# Substitutions in an antibody Fv against a RelE/StbE family toxin

The starting design was an antibody Fv modelled against a bacterial type II toxin-antitoxin mRNA interferase toxin of the RelE/StbE family. All structures and binding changes were computed, and none was measured experimentally.

Target: MIRVIYARAFDKQYKKLPAPLRLKFKERRDIFLEDPLSPILNKHKLHGEYGGLFGINVTGDYRAVYRNIDEETIEFIAIGTHHQLYGS

Starting design: VH: EVQLLESGGGLVQPGGSLRLSCAASGFTFSDYAMMWVRQAPGKGLEWVSSINKGGSSTFYADTVKGRFTISRDNSKNTLYLQMNSLRAEDTAVYYCARGRGSSPALIAYWGQGTLVTVSS VL: QSALTQPASVSGSPGQSITISCTGTSSNNLDKNYVSWYQQHPGKAPKLMIYDDDERRSGVSNRFSGSKSGNTASLTISGLQAEDEADYYCSSYVSRSTRVFGTGTKVTVL

Folding the sequences together gives this model.
Amino acid sequence: MIRVIYARAFDKQYKKLPAPLRLKFKERRDIFLEDPLSPILNKHKLHGEYGGLFGINVTGDYRAVYRNIDEETIEFIAIGTHHQLYGS
Amino acid sequence: EVQLLESGGGLVQPGGSLRLSCAASGFTFSDYAMMWVRQAPGKGLEWVSSINKGGSSTFYADTVKGRFTISRDNSKNTLYLQMNSLRAEDTAVYYCARGRGSSPALIAYWGQGTLVTVSS
Amino acid sequence: QSALTQPASVSGSPGQSITISCTGTSSNNLDKNYVSWYQQHPGKAPKLMIYDDDERRSGVSNRFSGSKSGNTASLTISGLQAEDEADYYCSSYVSRSTRVFGTGTKVTVL
Repeated sequence: MIRVIYARAFDKQYKKLPAPLRLKFKERRDIFLEDPLSPILNKHKLHGEYGGLFGINVTGDYRAVYRNIDEETIEFIAIGTHHQLYGS
Repeated sequence: EVQLLESGGGLVQPGGSLRLSCAASGFTFSDYAMMWVRQAPGKGLEWVSSINKGGSSTFYADTVKGRFTISRDNSKNTLYLQMNSLRAEDTAVYYCARGRGSSPALIAYWGQGTLVTVSS
Repeated sequence: QSALTQPASVSGSPGQSITISCTGTSSNNLDKNYVSWYQQHPGKAPKLMIYDDDERRSGVSNRFSGSKSGNTASLTISGLQAEDEADYYCSSYVSRSTRVFGTGTKVTVL
């Protein structure tokens, strides 16, 4: 199994989310681990402050940001609305 | 330490059959997608087949579809490739390959390969 | 099955930089997919070098870098060394477990 770790900033943001959104993230994480190119995830490279990182869709507005640590490990960095993460 | 060890290669006549095995160790085999990739002598790499961690989904290159069957036994940590109706163009080194967790999107680990020669 | 296109060979002198191109097809457009790169020395199994277009596998020298623009991916080797002499393959994962390799490039260190 790919190793998933969570940054402190992610944990703070995550625990503030309503339970349905936390469950939705777990669903999307599990889809990502099976097929990172699944269309529902819309995996995309980020720019600006998050340059070099990737985004995936959790809901229509909510995103999760991750980076590759190595070929076996990813780290989720942040979760929030598009505006909260990117300012737009 | 991740280890993949292929076996079952050898010399076979056209129309014949062989079954390749790949013994896996150093990781929880049932959590990983697995693949076969082959390389004809002096040629490039060709993806042959993939199987998901549970074995419920299998995928094949058009060049082998209908003749080859990928399978796995998670209780034995072993991946298989049944090769039927072999042709001269199936002559290759066959590599066992492991995905990135349950995803075949990345080939992080490769076995040493086993040679299959199809010749009269 | 359409392979990704690579030059058959690329050469350079020690210390130089070289670049290996990898071009997709209409059915395997690299713009929408992520590219990995594999190094293979003679008689050895391939080794993953780069994944997700530009991420280095742990333990791979920072002399190796990947990039992608549109339908073309590139592997650049800076500070070329004798041990870099090998075959190099790009690969693209197409969703639902379909994978395509490039035609391969032999790198020669002069």

H: and L: mark the binder's heavy and light chains, each numbered sequentially, and unprefixed residues belong to the target. The heavy chain met the target's N-terminus and formed salt bridges from H:K53 to E34 and from H:R98 to E72. In the light chain, L:Y34 lay against L37, K43, K45 and F54, while CDR-L2 paired its charges with K43, K45 and E71. Each design was compared with the baseline, the best design up to that point.

## Design 1: H:L106H + L:E55D

Predicted affinity decreased sharply. H:L106 in CDR-H3 had grazed E71, and L:E55 in CDR-L2 had lightly touched G52, F54 and N68. The variant could not be placed reliably, and such faint original contacts did not explain why.

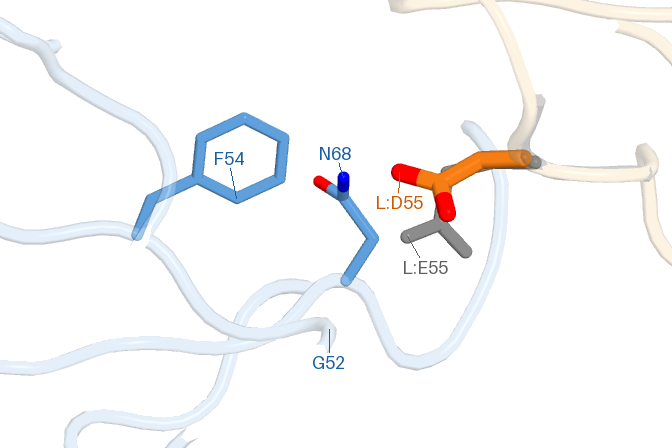
L:E55D is overlaid on the earlier design's pose near G52, F54 and N68, with the old side chain gray, the new one orange and target residues blue. Only one of the repeated predictions is pictured each time, with dashes for its possible hydrogen bonds; the description keeps to bonds found in a majority of the models.

## Design 2: L:E55Q

The binding outlook was likely positive. Where glutamate had only brushed the target, glutamine packed against F54. An uncharged amide of similar length probably costs less to desolvate beside an aromatic ring. This design became the baseline.

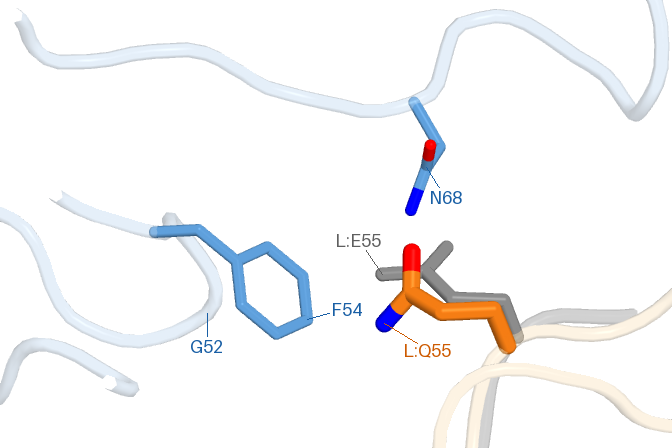
L:E55Q is shown with G52, F54 and N68.

## Design 3: H:D31A + H:A108L

The modelled complex suggested tighter binding. Alanine at H:31 in CDR-H1 gave up most of the contact with M1, while leucine at H:108 in CDR-H3 turned a marginal contact with E72 into packing against E71 and E72. The larger side chain may have filled spare room, although its contribution was not isolated. Both substitutions were carried forward.

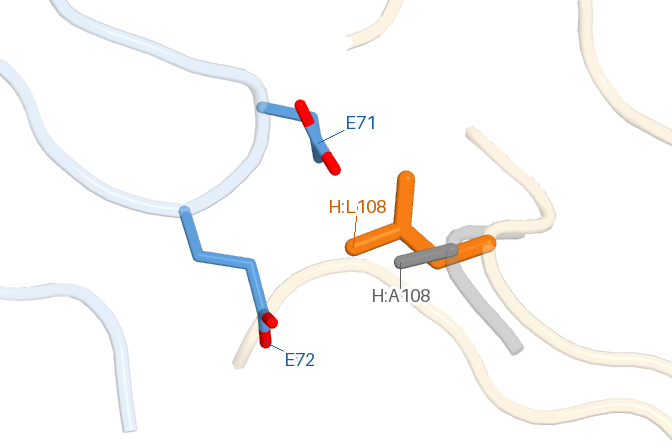
H:A108L is shown with E71 and E72.

## Design 4: L:Y34D + L:S58K

Predicted binding worsened. Aspartate at L:34 in CDR-L1 still touched L37 and formed a salt bridge with K43, but lost the ring's packing against K43, K45 and F54. Lysine at L:58 in CDR-L2 kept the backbone hydrogen bond to E71 but not the serine's side-chain bond. The new salt bridge, and a hydrogen bond gained between L:Y93 and D35, apparently did not offset these losses.

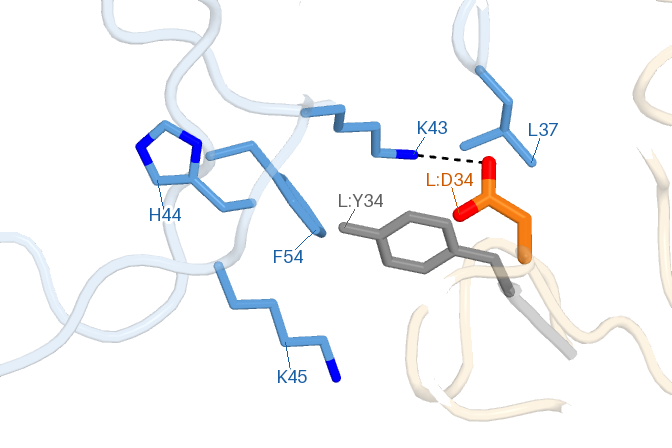
L:Y34D is shown with L37, K43, H44, K45 and F54.

## Design 5: L:D52S + L:Y93F

The complex was predicted to form far less readily, and no dependable pose emerged. L:D52 in CDR-L2 had paired with K43, packed on F54 and hydrogen-bonded to N68, while L:Y93 in CDR-L3 had rested on L37. Phenylalanine retains the ring, so losing the aspartate's charge was the likelier cause, though neither change was tested alone.

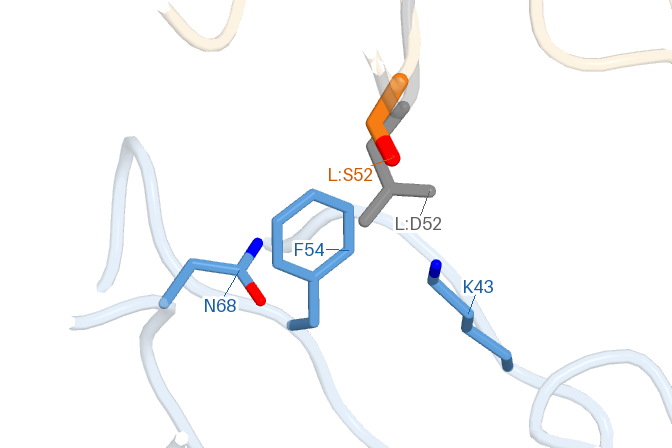
L:D52S is shown with K43, F54 and N68.

## Design 6: L:D54K

Computed affinity hardly moved, and the baseline was retained. L:D54 in CDR-L2 had salt-bridged to K45 in the starting design but only grazed it in this baseline. Lysine made no persistent contact, and L:K68 came near the like-charged K45. Tolerance of a charge reversal suggested that L:54 was peripheral.

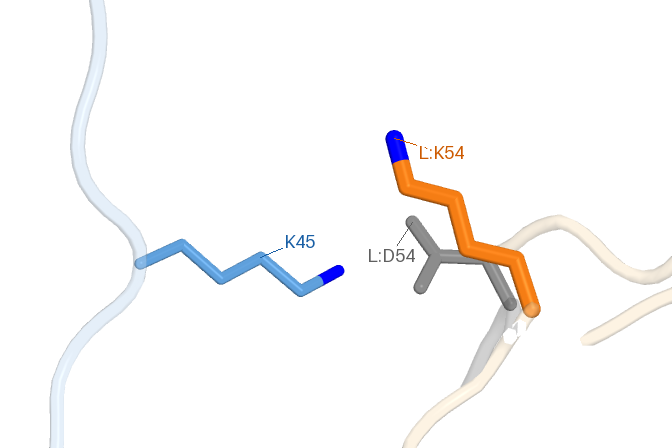
L:D54K is shown with K45.

## Design 7: H:Y32D + L:Y51N

Predicted affinity fell steeply, leaving the binding mode unresolved. H:Y32 in CDR-H1 had packed on M1 and hydrogen-bonded to its backbone. The framework residue L:Y51 had packed on N68 and E71 and bonded to the backbone of D70 and E71. Both replacements were short and polar, and probably could not cover the same surface.

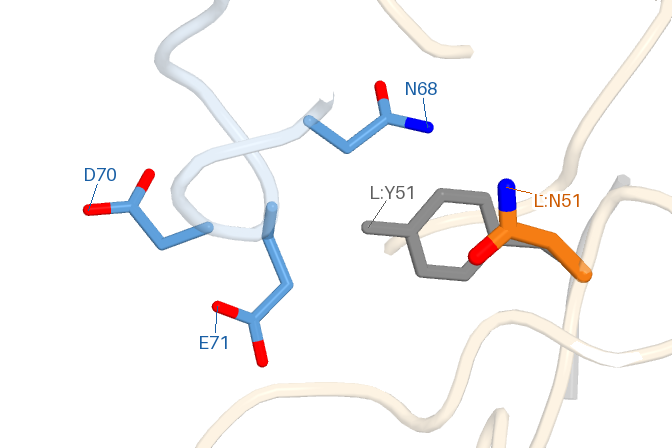
L:Y51N is shown with N68, D70 and E71.

## Design 8: H:S103Y + L:Y34V

The outlook for binding was strongly negative. Tyrosine at H:103 in CDR-H3 packed along E34, D35 and P36, which serine had only skimmed, and hydrogen-bonded to D35. Valine at L:34, however, reached only L37, and L:D53 lost its packing and salt bridge with K45. As in design 4, removing the L:34 ring may have outweighed gains elsewhere.

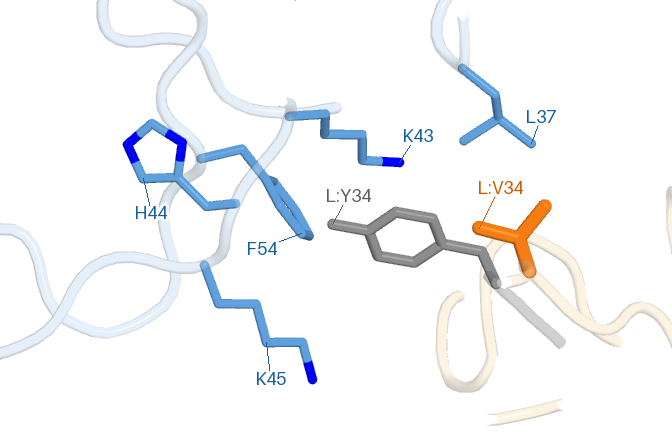
L:Y34V is shown with L37, K43, H44, K45 and F54.

## Design 9: L:N28V + L:N33K

The model pointed to stronger binding, and the pair entered the baseline. Neither CDR-L1 position held a steady target contact before or after, so the effect was presumably indirect. L:R96 in CDR-L3 gained a salt bridge with D35 and packing on L37, which may have been responsible. Meanwhile, hydrogen bonds from H:S102 to the L33 backbone and from L:D52 to N68 disappeared, and H:R100 approached the like-charged K43.

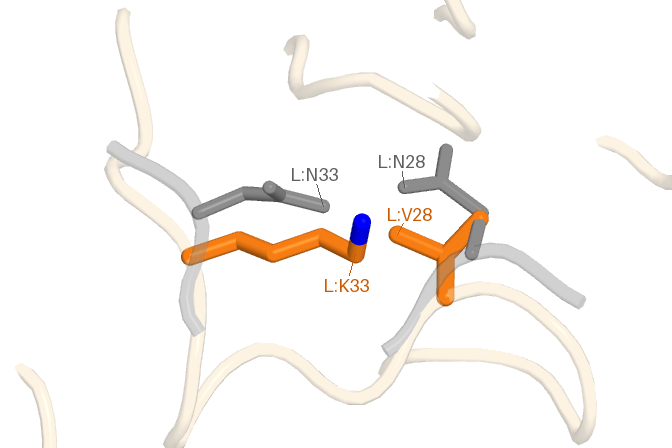
L:N28V + L:N33K is shown, with no target residue close enough to be drawn.

## Design 10: H:S102K + L:R57N

The predicted verdict was weaker binding. H:S102 in CDR-H3 had by now hydrogen-bonded to both the backbone and side chain of E34, and lysine traded these bonds for a salt bridge with E34 and added packing on M1. Asparagine at L:57 in CDR-L2 scarcely reached E71, which arginine had packed against and paired with. Either loss could have accounted for the decline.

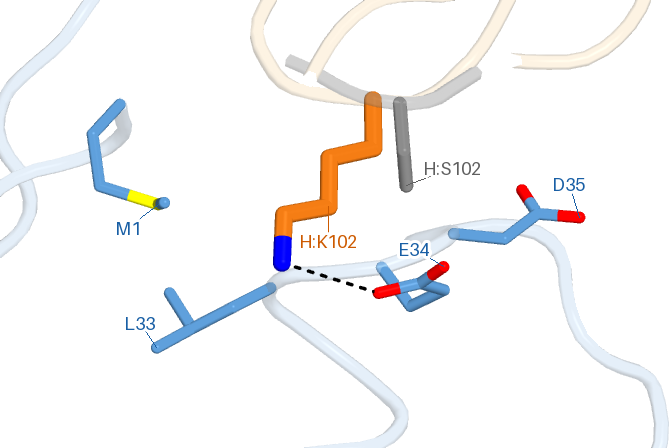
H:S102K is shown with M1, L33, E34 and D35.

## Design 11: L:Q55K + L:R57Y

The modelled complex formed much less readily. L:Q55 had packed on F54 and hydrogen-bonded to N68, whereas lysine bonded only to the G52 backbone. Tyrosine at L:57 kept the packing on E71 but not the salt bridge. L:D52 regained its bond to N68, but L:D54 lost a salt bridge with K45, and L:K68 drew near that lysine. Adding positive charge on the side facing K45 while removing it beside E71 plausibly suited neither site.

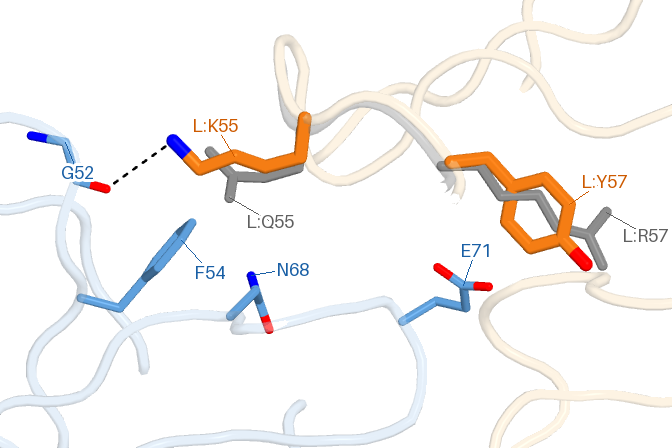
L:Q55K + L:R57Y is shown with G52, F54, N68 and E71.

## Design 12: L:K33Q + L:V94A

Expected affinity moved downward. Neither L:33 nor L:94 in CDR-L3 contacted the target consistently in either form. Even so, L:R96 lost its salt bridge with D35 and its packing on L37 and S38, while L:D52 recovered its bond to N68. This partly reversed the shifts of design 9, suggesting that one or both positions helped to orient L:R96.

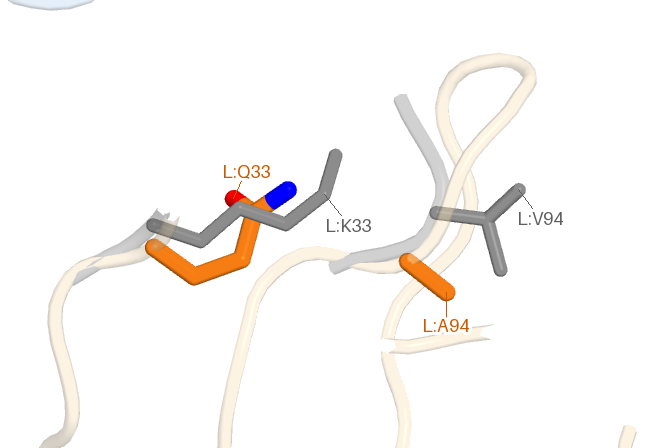
L:K33Q + L:V94A is shown, with no target residue within drawing range.

## Design 13: H:R100A + L:D53P

Predicted affinity dropped markedly, and the model found no convincing placement. H:R100 in CDR-H3 had packed on I2 and hydrogen-bonded to N68 and the E71 backbone. L:D53 had packed and paired with K45. Alanine and proline could supply neither set of polar contacts, and proline may also have distorted CDR-L2.

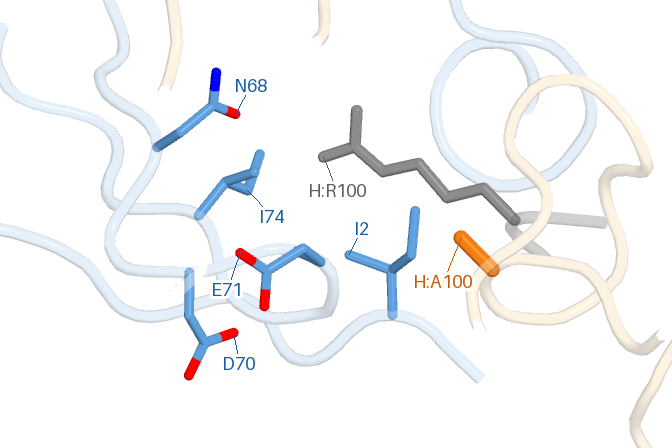
H:R100A is shown with I2, N68, D70, E71 and I74.

## Design 14: H:I107V

The binding outlook was likely neutral, and the baseline stood. Neither side chain at this CDR-H3 position engaged the target steadily, so trimming a methyl group probably left the interface undisturbed.

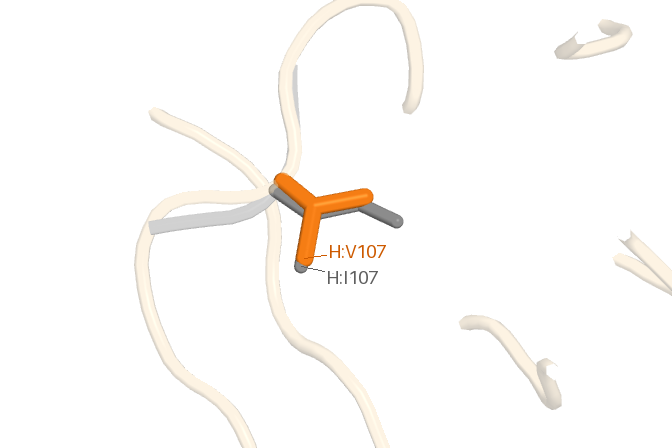
H:I107V is shown, with no target residue near enough to appear.

## Design 15: L:Y51F + L:R99L

The modelled complex indicated tighter binding, and both substitutions were kept. Phenylalanine at L:51 preserved the packing on N68 and E71 while giving up the hydrogen bonds to the D70 and E71 backbone. Read with design 7, this suggested that the ring mattered more than its hydroxyl. L:99 in CDR-L3 had no lasting target contact as either residue, and the contacts did not explain the gain.

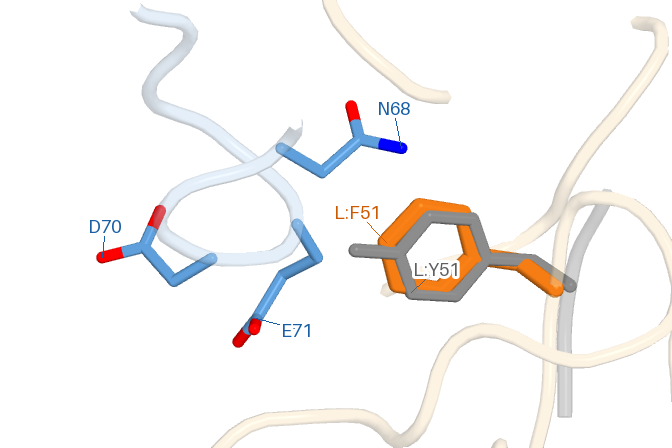
L:Y51F is shown with N68, D70 and E71.

## Design 16: L:Y34A

Predicted binding worsened greatly. Tyrosine had packed against L37, K43, K45 and F54 and hydrogen-bonded to the K43 backbone, whereas alanine held no steady contact. L:Q55 also lost its bond to N68, and L:R96 its packing on S38 and P39. This lone substitution implied that the tyrosine both anchored the interface and steadied neighbouring contacts.

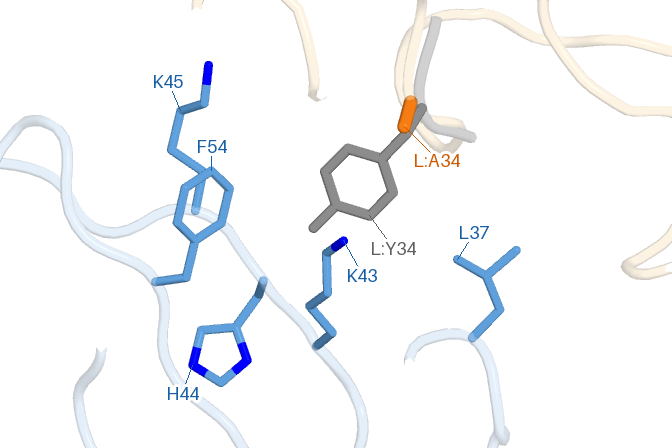
L:Y34A is shown with L37, K43, H44, K45 and F54.

## The final design

Design 15 was the best overall, with a confidently modelled interface and far better predicted binding than the start. It carried H:D31A + H:A108L + L:N28V + L:N33K + L:Y51F + L:E55Q + L:R99L.

Final design: VH: EVQLLESGGGLVQPGGSLRLSCAASGFTFSAYAMMWVRQAPGKGLEWVSSINKGGSSTFYADTVKGRFTISRDNSKNTLYLQMNSLRAEDTAVYYCARGRGSSPALILYWGQGTLVTVSS VL: QSALTQPASVSGSPGQSITISCTGTSSVNLDKKYVSWYQQHPGKAPKLMIFDDDQRRSGVSNRFSGSKSGNTASLTISGLQAEDEADYYCSSYVSRSTLVFGTGTKVTVL

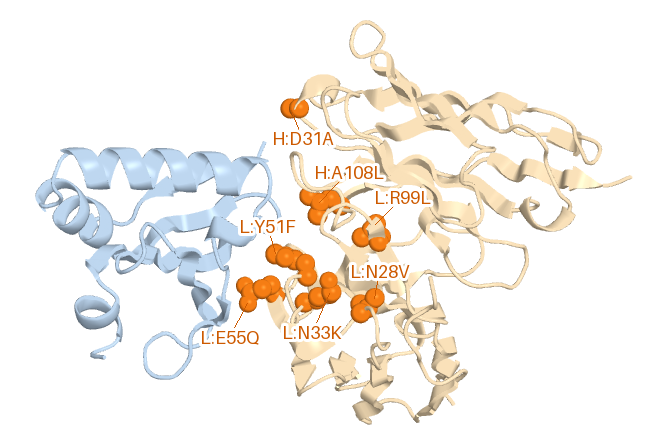
The final complex is shown with the target pale blue, the binder pale orange and the side chains that differ from the start as orange spheres.

## What the predictions favor against this target

The clearest preferences, each supported by a single substitution, were tyrosine at L:34, spanning L37, K43, K45 and F54, and neutral glutamine at L:55, beside F54 and N68.

Paired substitutions gave less certain support for acids at L:52 and L:53 facing K43 and K45, arginine at L:57 facing E71, and arginine at H:100 reaching N68 and the E71 backbone. They also favored aromatic rings at H:32 and L:51, leucine at H:108 against E71 and E72, and serines at H:102 and L:58 for hydrogen bonding. The L:R96 salt bridge with D35 came and went with changes outside the contact surface, so those supporting residues appeared worth preserving. L:54 and H:107 tolerated the changes tried.

The predictions argued against shrinking the interface aromatics, placing a charge at L:55, and giving up established packing or hydrogen bonds for a new salt bridge.